Side-chain replacements in a nanobody against a tail assembly protein

The target is a tail assembly protein, or possibly one domain of it: MTDEPRIYMRHARALGYCSRGSERLAERVGITYQQFLQEGYPVSLAMQSDNPLLRRAAELALDEWNKENGNG

The starting nanobody, numbered sequentially along its chain, is: EVQLVESGGGLVQPGRSLTLSCAASGFTFDDEIMGWYRQAPGKQRELVAAIDDFGSDYADSVKGRFTISRDNAKNSIYLQMNSLRPEDTALYYCALWLPIGPSTPGKYYIYWGQGTQVTVSS

The two are predicted to dock like this:
């Protein structure tokens, strides 16, 4: 049983984000970098954003979650 | 006021290259997002590439052929388009996502340029 799909650091790195870039990404959605590293960020909230790079990270996270949970 | 001015479009043969430029003015470059969209006749506008100071992404159809870059000193982004194909024919738009403010995380003003035409035909 997994929680809802969430963006983690590995999804940000797929877009080329380093630690500094991921810290800025967290700031733009109103959480701390530590919160992002520990908890990730919900795909459902990211999909509501106008930020195209955040939405892409959310798509990668959703694809991964679907594969892991049998949705292909 | 924010302005985006594209240039570099034109008519080229398949397999050739073009570089698009987008010069932005009316704001200070600081961690905003910029990108390129394109719209071919009869199709919906699609994201081609997006970039901020730390990361970038591309549409699958252009990966390996197109490269987005930015020059913060000139407030400009560029799209290097190599190995052009007829299906790349479209009006290419520069876009800017500017954060509304810290009290509205995840919300942006979105600005568009006029577009520059790229036509790939033999």
């Amino acid at each position: 049983m997994t929680d809802e799909p969430r963006i983690y650091m590995r999804h940000a790195r797929a877009l080329g984000y380093c630690s500094r870039g991921s810290e800025r990404l967290a700031e733009r959605v109103g959480i701390t970098y530590q919160q992002f590293l520990q908890e990730g960020y919900p795909v459902s909230l990211a999909m509501q954003s106008d930020n195209p790079l955040l939405r892409r990270a959310a798509e990668l996270a959703l694809d991964e979650w679907n594969k892991e949970n049998g949705n292909g | 006021e924010v302005q985006l001015v594209e240039s570099g479009g034109g008519l080229v043969q398949p397999g050739r290259s073009l570089t698009l430029s987008c010069a932005a003015s009316g704001f200070t470059f600081d961690d905003e997002i910029m990108g390129w969209y394109r719209q071919a006749p009869g199709k919906q506008r699609e994201l081609v590439a997006a970039i901020d100071d730390f990361g970038s992404d591309y549409a699958d159809s252009v990966k390996g052929r197109f490269t987005i870059s930015r020059d913060n000193a000139k407030n400009s982004i560029y799209l290097q388009m190599n190995s052009l194909r007829p299906e790349d024919t479209a009006l290419y738009y520069c876009a800017l996502w500017l954060p509304i403010g810290p009290s509205t995380p995840g919300k942006y003003y979105i600005y568009w340029g006029q577009g520059t035409q790229v036509t790939v035909s033999s």

All structures and changes in binding described here are computed predictions, not laboratory measurements.

The first candidate changes the binder's phenylalanine 54 to glutamate, in CDR2, and ranks worse than the starting design, which serves as the reference. Phe54 lies against the target's Tyr17, Arg20, Gly21 and Arg24. A carboxylate might seem a natural partner for those arginines, but the candidate cannot be placed reliably on the target. The patch may prefer the broad face of a ring to a charge.

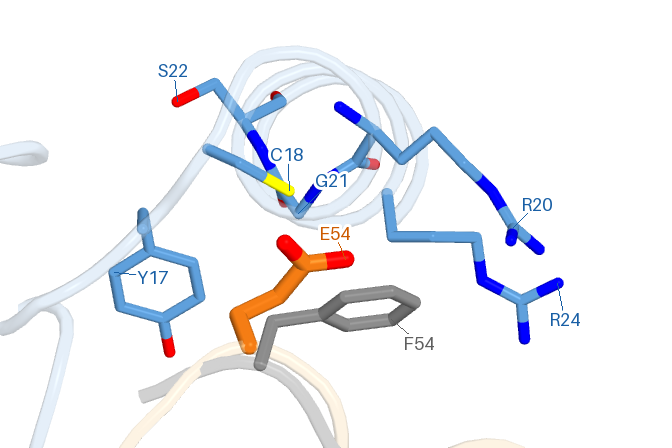
Phenylalanine 54 to glutamate, laid onto the reference pose near target Tyr17, Arg20 and Arg24, with the old side chain gray, the new one orange and target residues blue. In every panel, a dashed line is a polar contact in that particular model; only those that persist from model to model count as bonds in the text.

Changing aspartate 52 to glycine together with phenylalanine 54 to tyrosine is predicted to be harmful. In the reference, Asp52 of CDR2 hydrogen-bonds to the target's Tyr17 and rests against Leu53. Glycine has no side chain to do either, but the candidate's pose is uncertain, and this pair alone cannot show which replacement is responsible.

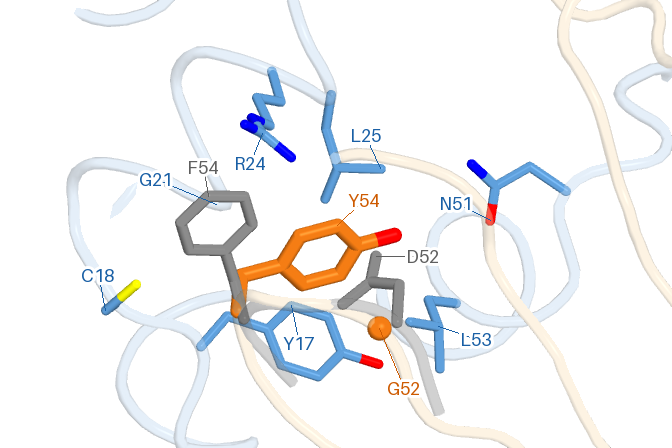
Aspartate 52 to glycine and phenylalanine 54 to tyrosine, with target Tyr17, Arg24 and Leu53.

The next candidate combines glycine 55 to isoleucine, in CDR2, with glycine 106 to isoleucine, in CDR3, and predicted binding is improved. Gly55 only grazes the target, whereas Ile55 fits against its Tyr17, Gly21, Leu25 and Leu53, plausibly filling a hydrophobic hollow. Ile106 keeps a backbone hydrogen bond to target Arg28 and adds packing there, but loses the bond to Asp50. The binder's Asp52 also parts from Tyr17 and now pairs with Arg28. Neither isoleucine is tested alone here, and both pass into the new reference.

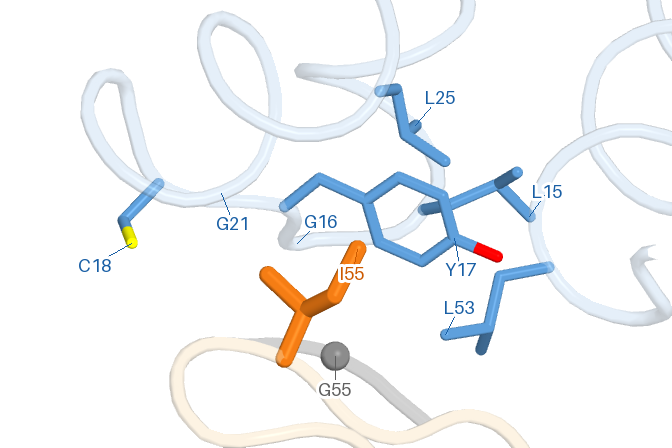
Glycine 55 to isoleucine, with target Tyr17, Gly21, Leu25 and Leu53.

With isoleucine 33 to tryptophan, in CDR1, and aspartate 52 to glutamine, the design ranks far worse. Ile33 sits against the target's Arg28, Asn51 and Pro52, while Asp52 forms a salt bridge with the same arginine. No dependable pose emerges. Crowding by the indole and loss of the negative charge are both possible causes.

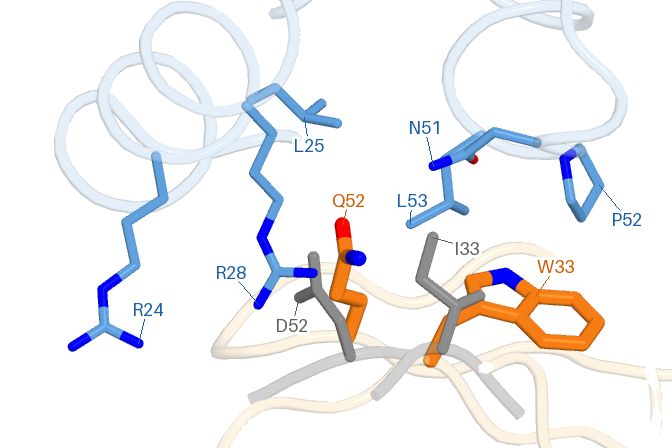
Isoleucine 33 to tryptophan and aspartate 52 to glutamine, with target Arg28, Asn51, Pro52 and Leu53.

On its own, aspartate 52 to serine is computed to be strongly unfavorable. Again the binder finds no well-defined placement, and this time position 52 alone is responsible. Serine is short and neutral, so the likely cost is the salt bridge to target Arg28, perhaps along with the packing against Leu53.

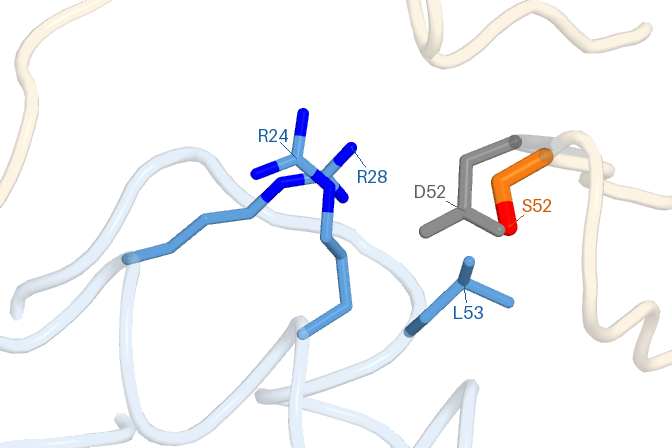
Aspartate 52 to serine, with target Arg24, Arg28 and Leu53.

Changing isoleucine 55 to asparagine is expected to hurt. Asn55 stays against the target's Tyr17 and Gly21 and hydrogen-bonds to the backbone of Cys18 and Gly21, but it gives up Leu25 and Leu53. Polar groups must shed water to enter an interface, and the new bonds apparently do not repay the lost hydrophobic contact.

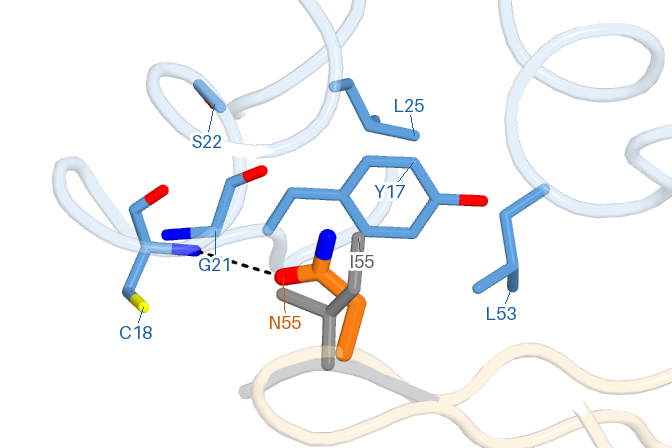
Isoleucine 55 to asparagine, with target Tyr17, Cys18, Gly21, Leu25 and Leu53.

When the replacement is phenylalanine 54 to asparagine, predicted binding is reduced. The ring covers Arg20, Gly21 and Arg24 on a target helix, which the smaller amide hardly reaches. Together with the glutamate result, this suggests that the helix surface, left open at its glycine, suits a large, flat side chain.

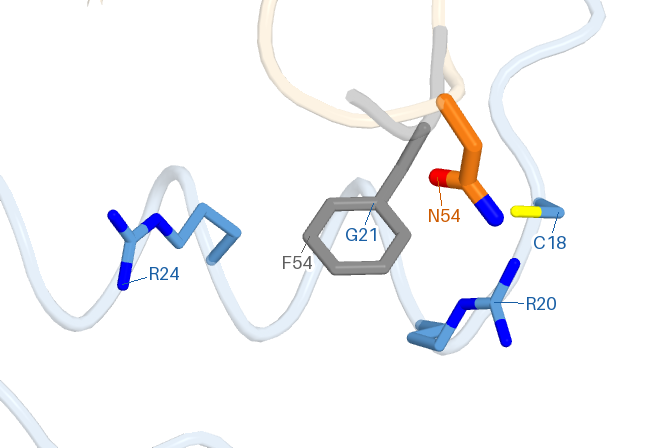
Phenylalanine 54 to asparagine, with target Arg20, Gly21 and Arg24.

Further along CDR2, aspartate 57 to phenylalanine ranks worse. Asp57 touches the target's Tyr17 and forms a salt bridge with Arg56, whereas Phe57 merely leans on that arginine. The binder also loses the salt bridge from its Asp60 to Arg56 and the contact of its Ala50 with Leu53, so the cost may be spread over several positions.

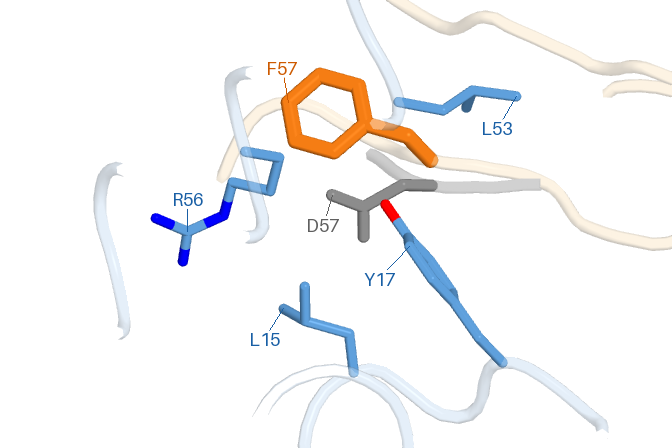
Aspartate 57 to phenylalanine, with target Tyr17, Leu53 and Arg56.

Pairing aspartate 52 to tryptophan with serine 56 to leucine is predicted to be very harmful. The binder's Ser56 only brushes the target, while Asp52 holds the salt bridge to Arg28. The candidate's pose is too uncertain to interpret. The result fits the other losses of Asp52, although the leucine may contribute.

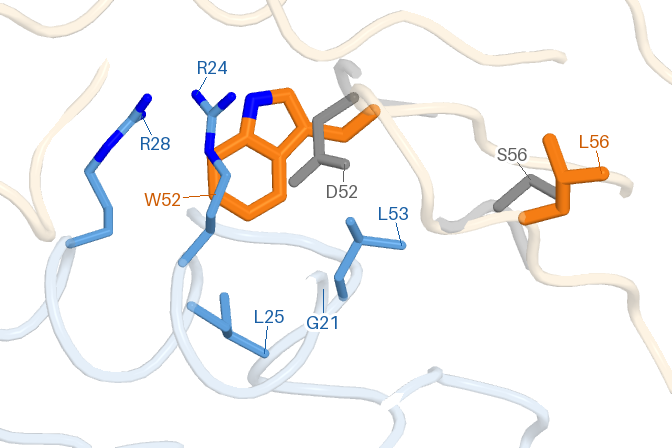
Aspartate 52 to tryptophan and serine 56 to leucine, with target Arg24, Leu25, Arg28 and Leu53.

Aspartate 57 to tryptophan leaves predicted binding essentially unchanged, and the reference stands. The indole spreads across the target's Leu15, Tyr17 and Arg56. That wider contact may offset the loss of the salt bridge to Arg56 and of the packing between the binder's Ala50 and target Pro52 and Leu53.

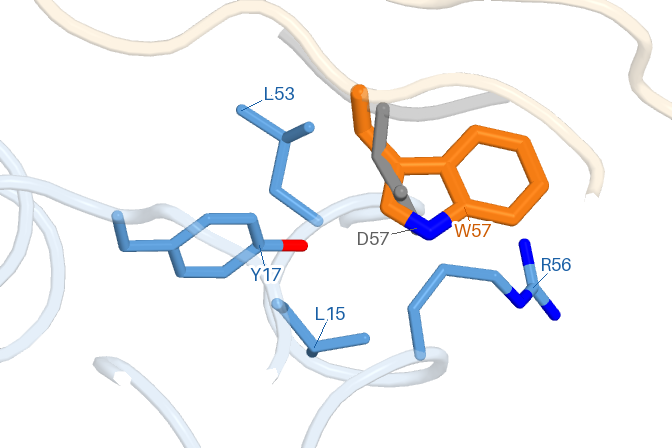
Aspartate 57 to tryptophan, with target Leu15, Tyr17 and Arg56.

At the same position, aspartate 57 to glutamate is computed to be unfavorable. Glu57 preserves both the contact with target Tyr17 and the salt bridge to Arg56. The binder's Ala50 loses touch with Leu53, but that also happens with tryptophan, so the contacts do not readily explain this result.

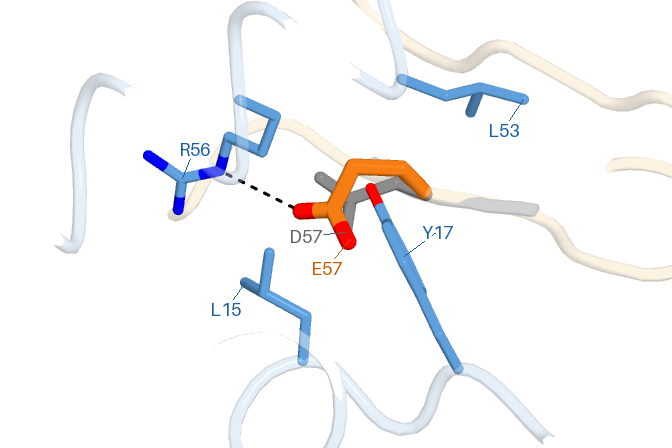
Aspartate 57 to glutamate, with target Tyr17, Leu53 and Arg56.

Phenylalanine 54 to tyrosine, now by itself, is predicted to be harmless but offers no clear gain and is not kept. Tyr54 covers the target's Arg20, Gly21 and Arg24 as phenylalanine does, which supports the ring as the important feature. It also points to Gly52 as the liability in the earlier pair, although the reference has changed since then.

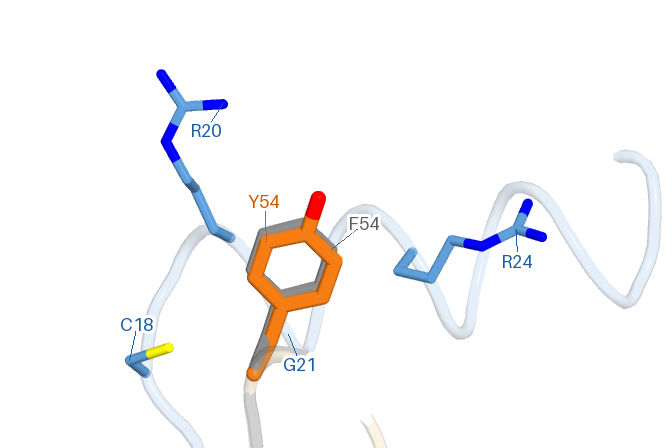
Phenylalanine 54 to tyrosine, with target Arg20, Gly21 and Arg24.

In CDR3, lysine 107 to arginine is expected to help. Lys107 has no consistent partner on the target, whereas Arg107 forms a salt bridge with Asp50 in a target loop. Since the charge is the same, the gain probably comes from the reach and hydrogen-bonding geometry of the guanidinium group. This candidate becomes the reference.

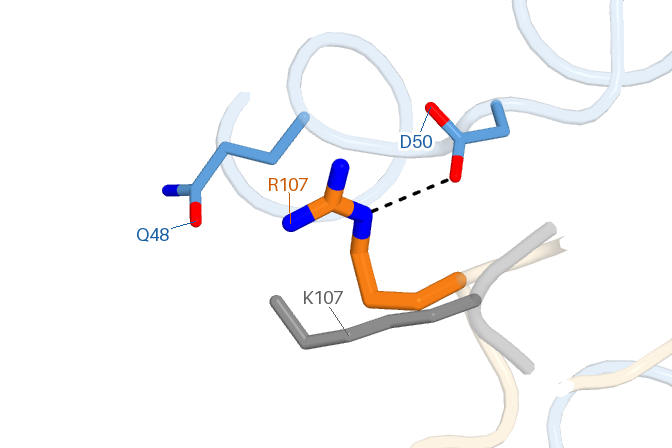
Lysine 107 to arginine, with target Gln48 and Asp50.

A candidate that changes the binder's alanine 50 to glycine and isoleucine 106 to methionine ranks worse. The Ala50 methyl group meets target Pro52 and Leu53, a contact that glycine all but abandons. Ile106, which in this reference lies against target Gln48 and Ser49, gives way to a methionine touching Val29 and Ser49, and the binder's Pro105 loses Val29. Either replacement could account for the decline.

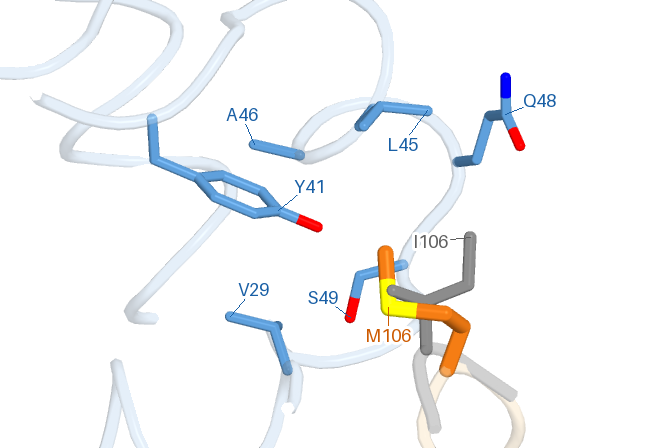
Isoleucine 106 to methionine, with target Val29, Gln48 and Ser49.

Aspartate 57 to alanine is computed to be favorable and is carried into the reference. Ala57 gives up the salt bridge yet still touches the target's Tyr17 and Arg56. The backbone of the binder's Tyr58 gains a hydrogen bond to Arg56, and its Ile33 reaches target Leu53. A small side chain may let the neighbors settle more closely, a benefit that none of the larger replacements here appears to offer.

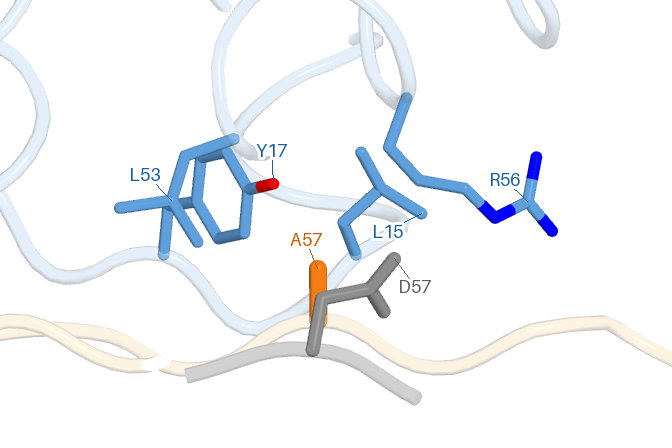
Aspartate 57 to alanine, with target Tyr17, Leu53 and Arg56.

With threonine 104 to serine and isoleucine 106 to glycine, predicted binding is about the same, and the reference is retained. Neither residue at 104 makes lasting contact. Gly106 loses the packing against target Gln48 and Ser49 and trades a backbone hydrogen bond with Asp50 for bonds with Arg28 and Ser49. The isoleucine thus seems dispensable, hinting that Ile55 supplies much of their earlier joint gain.

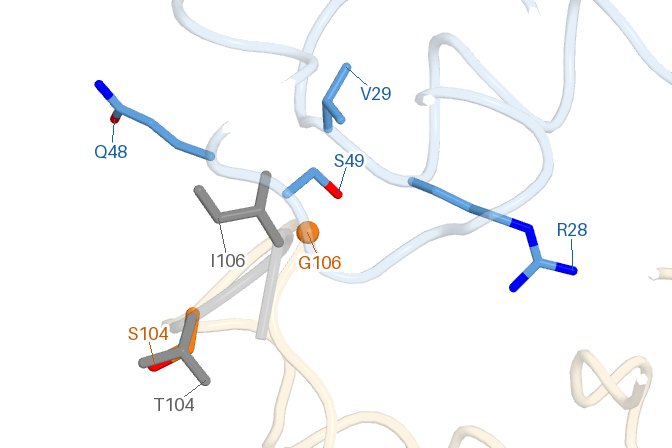
Threonine 104 to serine and isoleucine 106 to glycine, with target Arg28, Val29, Gln48 and Ser49.

The best design overall carries glycine 55 to isoleucine, aspartate 57 to alanine, glycine 106 to isoleucine and lysine 107 to arginine. It ranks far better than the start, and its interface is predicted with moderate confidence. Its sequence is: EVQLVESGGGLVQPGRSLTLSCAASGFTFDDEIMGWYRQAPGKQRELVAAIDDFISAYADSVKGRFTISRDNAKNSIYLQMNSLRPEDTALYYCALWLPIGPSTPIRYYIYWGQGTQVTVSS

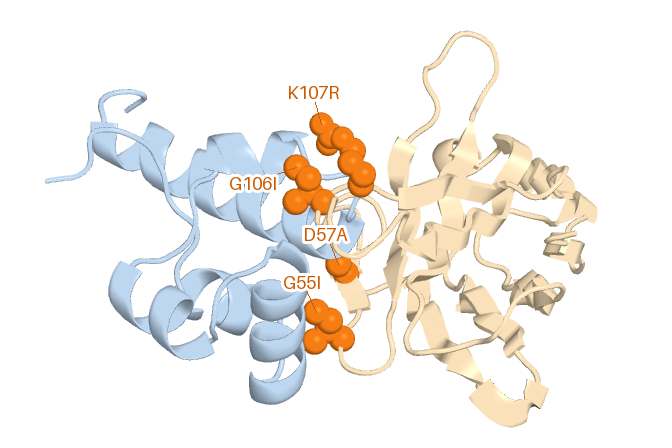
The final complex, with the target pale blue, the binder pale orange and the side chains that differ from the start as orange spheres.

Against this target, the predictions favor a binder whose CDR2 combines nonpolar packing with a well-placed acid. They favor aspartate at 52 facing target Arg28, an aromatic ring at 54 over Arg20, Gly21 and Arg24, and a hydrophobic side chain at 55 against Tyr17 and Leu53. Alanine fares best of the residues tried at 57, with the binder's Asp60 still pairing with target Arg56. In CDR3, position 106 appears more tolerant, and arginine is preferred to lysine at 107, although its modelled partner shifts from Asp50 to the backbone of Gln48 in the final complex. The binder's Trp97, Tyr108 and Ile110 gather around target Asp50, and its Asp31 pairs with Arg24 and Arg28, but these positions are untested.

The predictions weigh most heavily against giving up Asp52, and also against nonaromatic polar residues at 54, asparagine at 55, and phenylalanine or glutamate at 57. Tryptophan at 33, glycine at 50, leucine at 56 and methionine at 106 are suspect, but each is seen only alongside another replacement.